Side-chain replacements in a minibinder against nucleoredoxin-like protein 2

The starting design is an 87-residue minibinder that lays three helices against nucleoredoxin-like protein 2 from Prymnesiales. All structures and binding effects described here, however plausible, are computed predictions and not measurements.

Target sequence: MSCPVLPNALERADGSKVGQEVLAGKTVMLFFSAEWCPACSTFVPILHTLYDDAKEKGQMLEVIYVSSDNDAAQKDRYMREKHGDWLSVPFGDTEARDTLKKKYGCFAGKEAPSYSGVMRRSGIPSIVIINQAGEELVHMDVDPPTEITRKGDAILDEWAAHRW

Starting design: RLSLKEQLKAWAEMQKEMKAEMKKFIKKGHITKKDFGYDYDDDDDEDNNEYYNYFYEYLKKNAKNAKAKAELKELQKIEKEYLEALQ

Predicted structure:
């Protein structure tokens, strides 16, 4: 059964496509961000450390980047140079990116005119953990990363409880 | 590399430095908040990300202006020092 809010094709950092089957048994985290956003680009190393630490603990954490970059080249450079080895929604799948941003209310302030009438819960960077039905399990505005700061490494165990 | 706790502390210090630099630049009257599409005075202890994101984009777009170019370099220096500290 596929998650209805995610596209059928997800992208690895190298540009190759994968299906949603790679998410089975994992904690699935949406990461709303953009390279042009300093709060985002300075947070990414922290997320990368959490991603690596989860892996070292044997926790199945998957990150899916939902880009607010200006174009595909900027998205690809951001992922190549700063991100961990995780997934993304293809930049050209504008409908999938819009659907996710609108459903969880996570998008950049400059994107707000494109989503008139949608309640924005947080800007970028934000993270959202979802289940296979696309139901939100965790929402975090990570500018500042207050919950991560308060809980430290213990937050990884809380995230790991939310498996597909 | 730094522990997660050390990284978070470094991040908070970097944000403090960036906020101080941006406030100084605006106070000198080189630009107003309206110039980068923000028409509010955010006086919270925690500056929201949109204010500084808009400011940073404005500086990038106006990098031919000598004052904007110099300010962008100062912010980039602060960011670079932070990123180097993480390694």
């Amino acid at each position: 059964m596929s998650c209805p809010v995610l596209p059928n094709a997800l992208e690895r950092a190298d540009g190759s496509k994968v299906g949603q089957e790679v998410l089975a048994g994992k904690t699935v985290m949406l990461f709303f961000s953009a390279e042009w956003c300093p709060a985002c680009s300075t947070f990414v190393p922290i997320l990368h450390t959490l991603y690596d630490d989860a892996k070292e603990k044997g926790q199945m954490l998957e990150v899916i980047y939902v880009s607010s970059d200006n174009d595909a080249a900027q998205k690809d450079r951001y992922m190549r140079e700063k991100h961990g080895d995780w997934l993304s929604v293809p930049f050209g799948d504008t409908e999938a990116r819009d659907t996710l941003k609108k459903k969880y209310g996570c998008f950049a302030g400059k994107e707000a005119p494109s989503y008139s009438g949608v309640m924005r819960r947080s800007g970028i960077p934000s993270i959202v953990i979802i289940n296979q039905a696309g139901e939100e399990l965790v929402h975090m505005d990570v500018d500042p990363p207050t919950e991560i700061t308060r809980k430290g490494d213990a937050i990884l165990d809380e995230w790991a409880a939310h498996r597909w | 590399r730094l522990s997660l706790k050390e990284q978070l502390k470094a991040w908070a210090e970097m944000q403090k430095e960036m906020k101080a630099e941006m406030k100084k630049f605006i106070k000198k009257g080189h630009i107003t908040k309206k110039d980068f599409g923000y028409d509010y005075d955010d006086d919270d202890d925690e500056d929201n990300n949109e204010y500084y994101n808009y400011f940073y984009e404005y500086l990038k777009k106006n990098a031919k202006n000598a004052k904007a170019k110099a300010e962008l370099k100062e912010l980039q220096k602060i960011e670079k020092e932070y990123l180097e500290a993480l390694q």

The binder's first helix sets Leu4, Leu8 and Trp11 against a largely nonpolar target surface that includes Ile46, Leu50, Pro145 and Ile148. Its second helix runs past target Trp36, Cys37 and Pro38, and its third lies by target Thr42 and Pro45. Each trial modifies the incumbent, the best design up to that point.

Trial 1 puts glutamine in place of Met14, proline in place of Asn49 and leucine in place of Glu57. Met14 touches target Thr42, Asn49 hydrogen-bonds to target Ile124 and Asp143, and Glu57 lies against target Trp36. In predicted standing, the set matches the incumbent, which stays. Gln14 adds a hydrogen bond to Thr42 and Leu57 reaches target Lys110, while Pro49 touches Asp143 but loses both hydrogen bonds. Gains and losses may cancel.

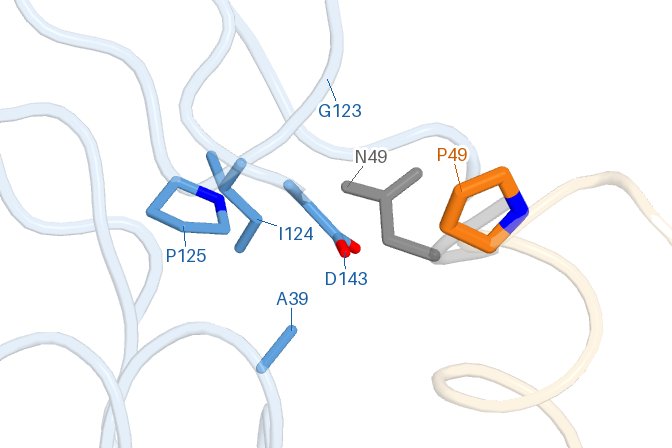
Proline in place of Asn49 near target Ala39, Ile124 and Asp143, with the old side chain gray, the new one orange and target residues blue. Each close-up shows one of several predicted models, with close polar atoms joined by dashes; only those that persist from model to model count as bonds in the text.

Trial 2 again puts proline in place of Asn49 and leucine in place of Glu57, now with lysine in place of Glu74, which has no steady target contact. The variant is predicted to bind more tightly and becomes the incumbent. Pro49 touches target Asp143, Leu57 rests on target Trp36, and Lys74 stays clear. Binder Tyr52 gains contact with target Pro38, and binder Tyr54 a hydrogen bond to the backbone of target Gly109. The second helix may be better seated, though no single replacement can be credited.

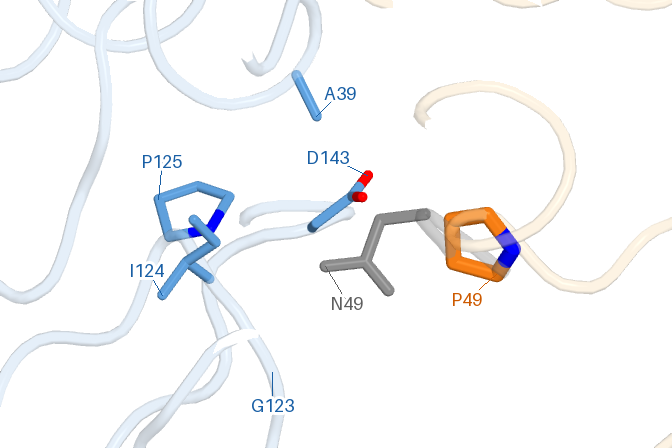
Proline in place of Asn49, beside target Ala39, Gly123, Ile124 and Asp143.

Trial 3 puts serine in place of Lys64, a loop residue with no lasting target contact. The change has no clear predicted effect and is dropped. Serine also stays off the target, and binder Tyr54 loses its packing against target Gly109 at no evident cost.

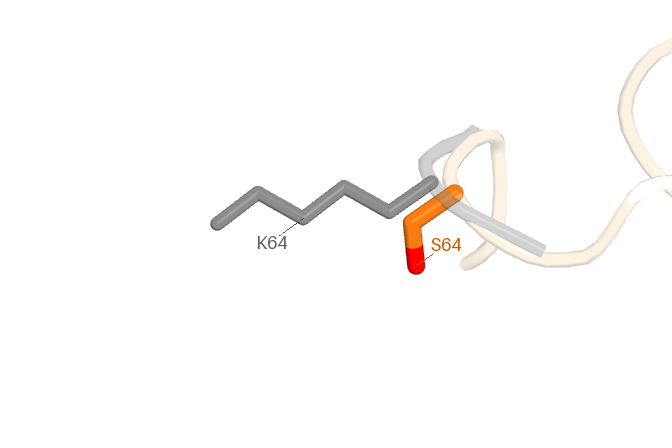
Serine in place of Lys64, with no target residue close enough to draw.

Trial 4 puts glutamate in place of Lys73, which sits on the third helix outside the interface. The variant stands level with the incumbent in the prediction and is not kept. Glutamate makes no contact either, probably explaining why the charge reversal is tolerated.

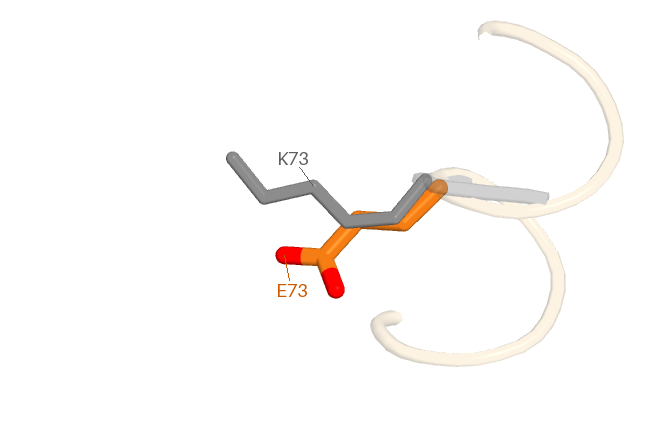
Glutamate in place of Lys73, with no target residue in range.

Trial 5 puts lysine in place of Arg1, glutamine in place of Met14, glutamate in place of Tyr40 and phenylalanine in place of Asn53. In the incumbent, Arg1 touches target Thr49, Met14 target Thr42, and Tyr40 target Ala112 and Arg120. Asn53 meets target Pro38 and hydrogen-bonds to the backbone of target Ala39. Predicted binding is looser, and the set is discarded. Gln14 retains Thr42, but Lys1 only grazes Thr49 and Glu40 loses contact. Phe53 shifts to target Trp36, and the contacts that binder Tyr52 and Tyr54 gained in trial 2 disappear. A ring cannot supply asparagine's side-chain hydrogen bonds, which may contribute.

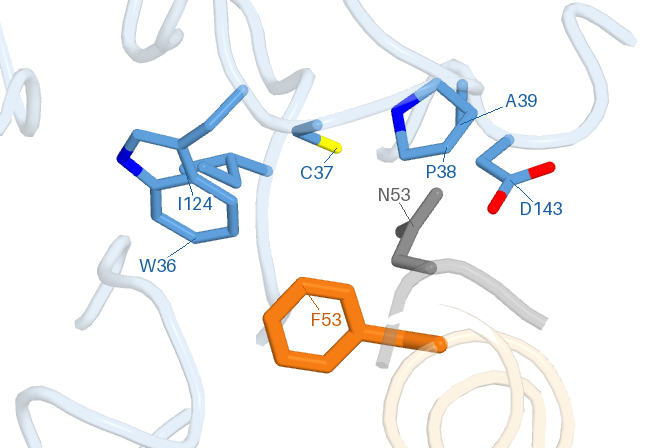
Phenylalanine in place of Asn53, near target Trp36, Cys37, Pro38 and Ala39.

Trial 6 puts arginine in place of Gln7, phenylalanine in place of both Tyr40 and Tyr52, and tyrosine in place of Glu79. Gln7 hydrogen-bonds to target Thr49, and the other three touch target Ala112 and Arg120, Pro38, and Thr42, respectively. The predicted effect is strongly unfavorable, so the incumbent stays. Arg7 and Phe52 preserve their contacts and Tyr79 adds target Ser41. However, Phe40 disengages, and binder Glu50 loses a hydrogen bond to target Gly109. These modest changes do not readily explain so large a decline.

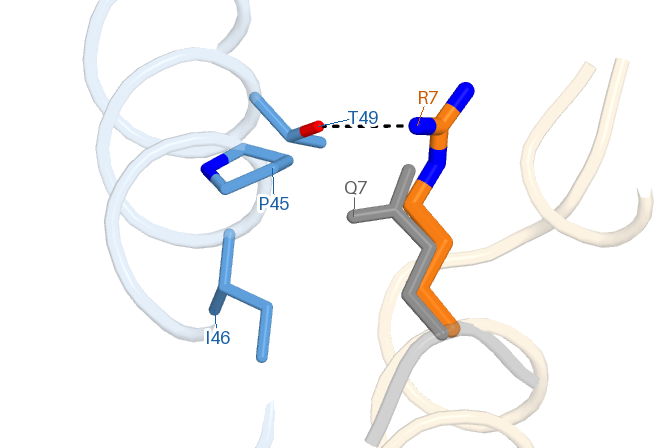
Arginine in place of Gln7, beside target Pro45, Ile46 and Thr49.

Trial 7 puts glutamine in place of Leu4, arginine in place of Leu8, phenylalanine in place of Tyr54 and lysine in place of Tyr82. Leu4 covers target Thr49, Leu50, Gly152 and Asp153, while Leu8 covers target Ile46, Pro145, Ile148 and Thr149. Tyr54 hydrogen-bonds to the target backbone at Gly109 and Lys110, and Tyr82 at Thr42. The set is predicted to underperform the incumbent badly and is rejected. No reliable bound arrangement emerges. Polar groups on a nonpolar patch and the loss of two tyrosine hydroxyls are both plausible causes.

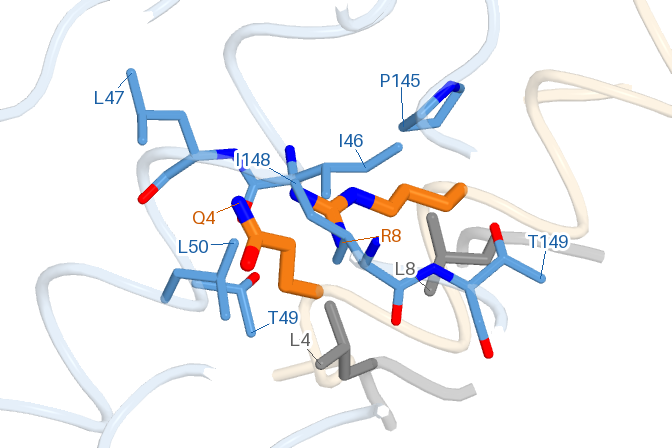
Glutamine in place of Leu4 and arginine in place of Leu8, overlaid on the incumbent's pose near target Ile46, Leu50 and Ile148.

Trial 8 puts phenylalanine in place of Tyr38, a loop residue resting on target Gly109. Predicted binding is about indistinguishable from the incumbent's, and tyrosine stays. Phe38 makes no steady contact, and binder Glu50 loses its hydrogen bond to Gly109, suggesting that neither interaction is essential.

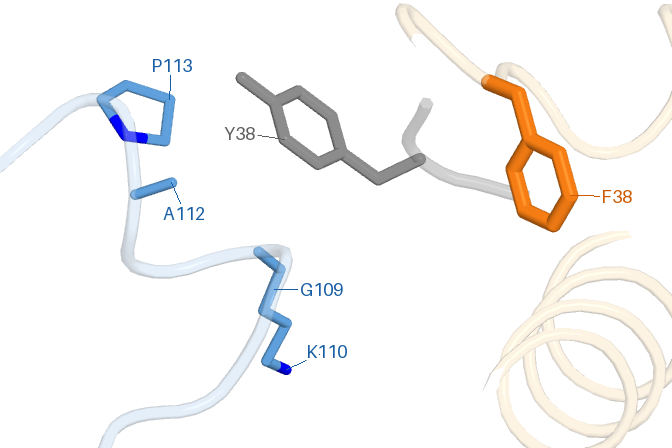
Phenylalanine in place of Tyr38, near target Gly109, Lys110 and Ala112.

Trial 9 puts tyrosine in place of Leu4, phenylalanine in place of Gln7, valine in place of Pro49 and isoleucine in place of Glu79. Leu4 and Gln7 share target Thr49, Pro49 touches target Asp143, and Glu79 touches target Thr42. The modelled effect is highly unfavorable, and the set is dropped. The binder has no dependable placement. Two new rings may crowd the first helix, and phenylalanine cannot reproduce glutamine's hydrogen bond.

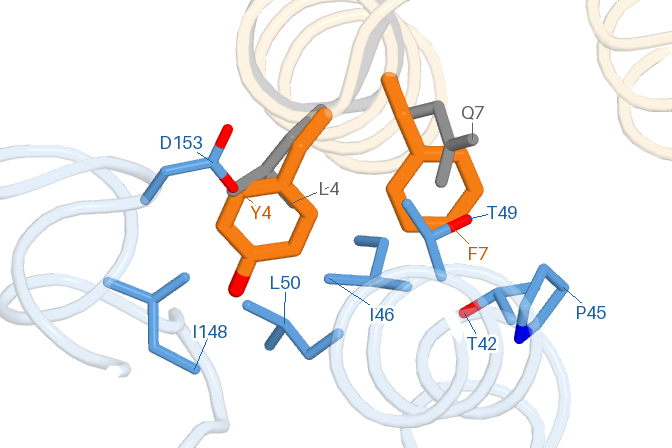
Tyrosine in place of Leu4 and phenylalanine in place of Gln7, overlaid on the incumbent's pose near target Ile46, Thr49 and Leu50.

Trial 10 puts threonine in place of Leu4, the residue spanning target Thr49, Leu50, Gly152 and Asp153. The variant falls far below the incumbent in the prediction and is not kept. Thr4 retains Leu50 and Gly152 and hydrogen-bonds to Asp153, but loses Thr49. Farther away, binder Tyr54 lets go of target Gly109. This lone replacement suggests that leucine's nonpolar reach is worth more here than an added hydrogen bond.

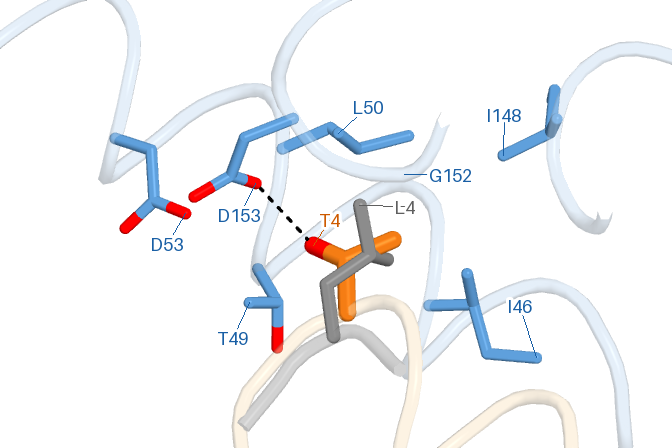
Threonine in place of Leu4, among target Thr49, Leu50, Gly152 and Asp153.

Trial 11 puts alanine in place of Met18, a first-helix residue without steady target contact. Binding is predicted to tighten, and this becomes the incumbent. Ala18 does not reach the target either, so contacts do not explain the gain. Alanine's strong preference for helices might help the binder hold its shape.

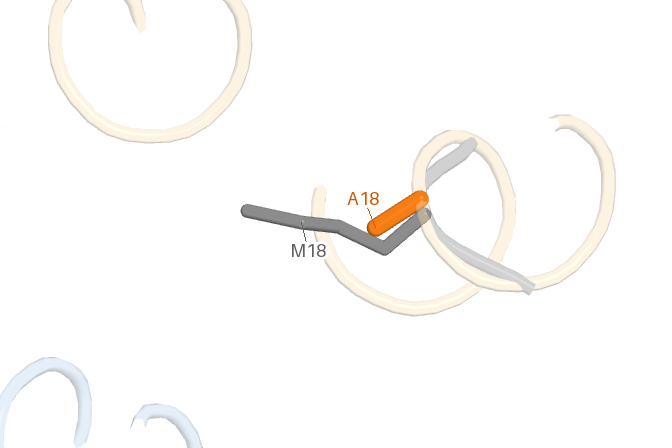
Alanine in place of Met18, with no target residue near enough to show.

Trial 12 puts threonine in place of Arg1, glutamate in place of Gln15, isoleucine in place of Leu57 and methionine in place of Glu79. Arg1 now forms a salt bridge with target Asp52, Gln15 brushes target Ala39 and Thr42, Leu57 rests on target Trp36, and Glu79 on Thr42. The predicted effect is very unfavorable, and the incumbent stays. With no trustworthy complex to inspect, the cause is unresolved, although isoleucine's branching near the backbone may suit the second helix poorly.

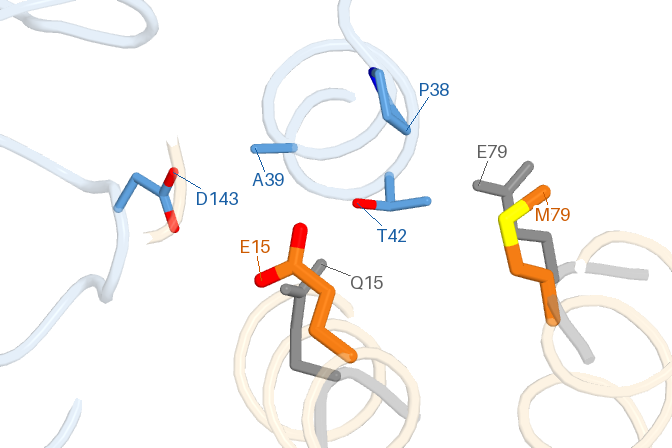
Methionine in place of Glu79 and glutamate in place of Gln15, overlaid on the incumbent's pose near target Pro38, Ala39 and Thr42.

Trial 13 puts proline in place of Ala66, which lies off the interface early in the third helix. The variant's predicted standing matches the incumbent's, and it is set aside. Pro66 makes no target contact, and helices often tolerate proline in their first turn.

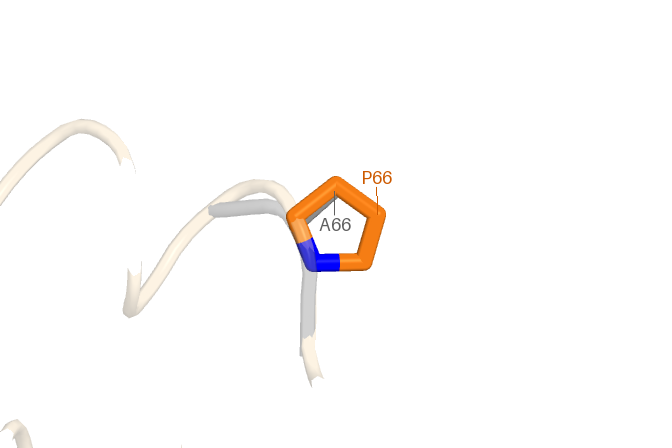
Proline in place of Ala66, with no target residue in view.

Trial 14 puts serine in place of Asn48, a loop residue that has no steady hold on the target. Binding is expected to be much the same, and asparagine stays. Serine forms no stable contact either, so this exchange of small polar groups probably changes little.

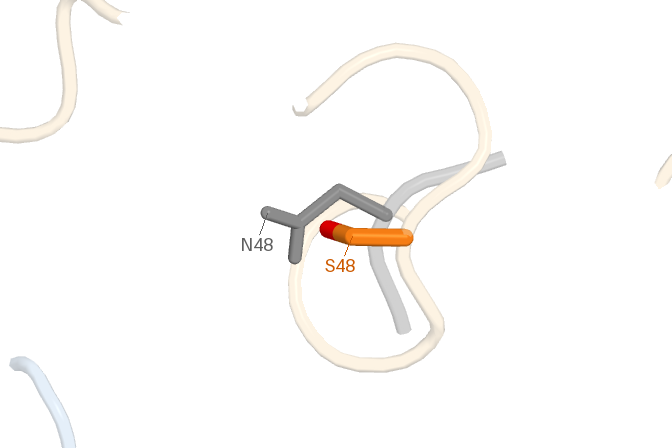
Serine in place of Asn48, with no target residue within drawing distance.

Trial 15 puts lysine in place of Leu4, alanine in place of Leu8, glutamine in place of Tyr82 and isoleucine in place of Leu83. Leu4 and Leu8 cover the patch around target Ile46 and Leu50, Tyr82 bonds to target Thr42, and Leu83 grazes target Pro45. The computed effect is severely unfavorable, and the set is rejected. No convincing docking remains, plausibly because lysine brings charge to the nonpolar patch while alanine leaves it underfilled.

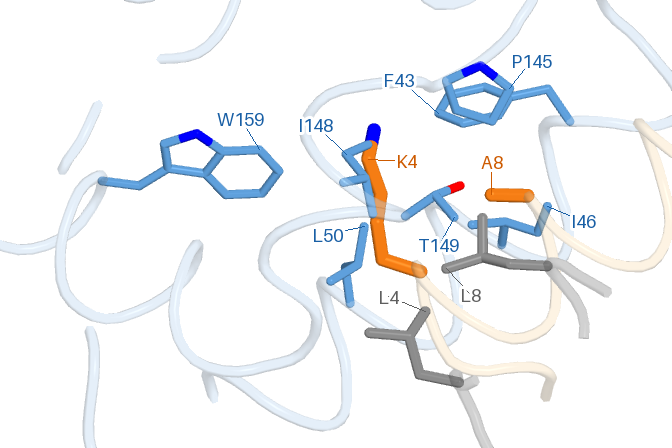
Lysine in place of Leu4 and alanine in place of Leu8, overlaid on the incumbent's pose near target Ile46, Leu50 and Ile148.

Trial 16 puts isoleucine in place of Leu8, glutamine in place of Asn53, histidine in place of Tyr56 and serine in place of Tyr82. Leu8 sits against target Ile46 and Ile148, Asn53 and Tyr56 touch target Pro38, and Asn53 and Tyr82 hydrogen-bond to the target backbone. The set is predicted to trail the incumbent by far and is dropped. The bound position is uncertain. Altering contacts on all three helices at once may leave too little support.

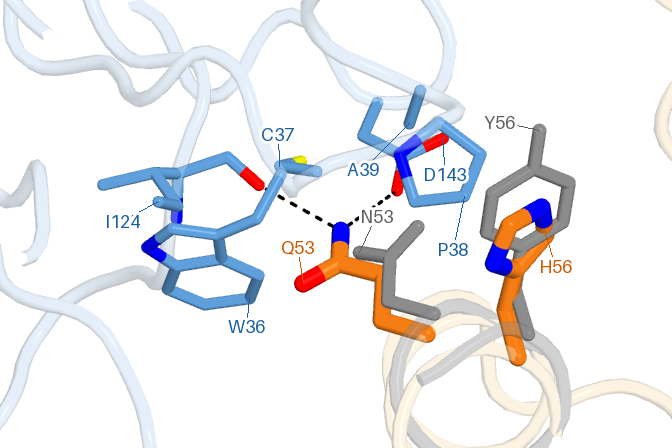
Glutamine in place of Asn53 and histidine in place of Tyr56, near target Trp36, Cys37, Pro38 and Ala39.

Trial 17 puts lysine in place of Arg1, phenylalanine in place of Met14, serine in place of Asn48 and leucine in place of Pro49. Arg1 pairs with target Asp52, Met14 touches target Thr42, Asn48 is free, and Pro49 touches target Asp143. Predicted binding is tighter, and the variant becomes the incumbent. Lys1 gives up the salt bridge, Phe14 keeps Thr42, and Ser48 brushes Asp143. Leu49 adds target Ala39 and a backbone hydrogen bond to Asp143, plausibly because leucine has the amide hydrogen that proline lacks. Binder Trp11 trades target Pro144 for Phe43, binder Asn53 gains target Cys37, and binder Leu8 loses target Pro145. Ser48 alone was neutral, but the source of the gain is not isolated.

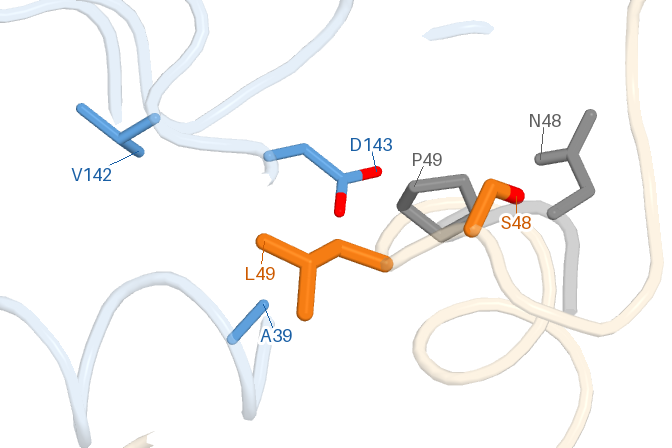
Leucine in place of Pro49 and serine in place of Asn48, beside target Ala39, Val142 and Asp143.

This last incumbent is the best design overall, predicted to be far better than the start and modelled with a confident interface. It carries Lys1, Phe14, Ala18, Ser48, Leu49, Leu57 and Lys74.

Final design: KLSLKEQLKAWAEFQKEAKAEMKKFIKKGHITKKDFGYDYDDDDDEDSLEYYNYFYLYLKKNAKNAKAKAELKKLQKIEKEYLEALQ

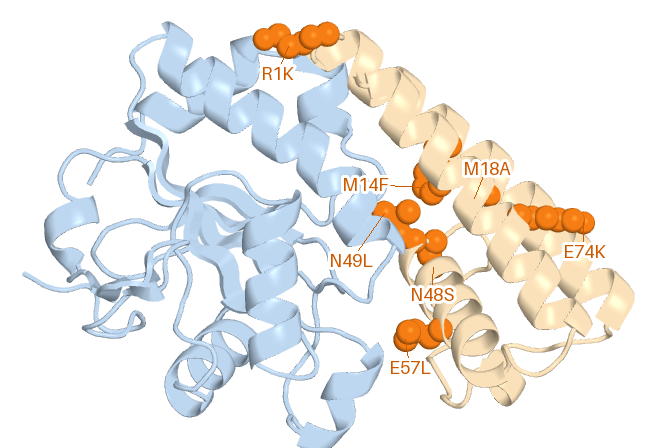
The final complex, with the target pale blue, the binder pale orange and side chains that differ from the start as orange spheres.

Against this target, the predictions favor nonpolar side chains at binder positions 4, 8 and 11, covering target Phe43, Ile46, Leu50 and Ile148, with Gln7 hydrogen-bonding to target Thr49. Leu4 has the most direct support. On the second helix they favor Leu49 by target Ala39 and Asp143, Leu57 on target Trp36, and tyrosines 52 and 56 on target Pro38. Binder Asn53, Tyr54 and Tyr82 supply hydrogen bonds to the target backbone, and binder Glu50 pairs with target Arg120.

The predictions disfavor shortening Leu4 or making it polar. Every set that alters binder Leu8, Tyr40, Asn53, Glu79 or Tyr82 also fares worse, although none of these is tested alone. The salt bridge at position 1 appears dispensable, and positions away from the target are mostly tolerant, with alanine favored over methionine at 18.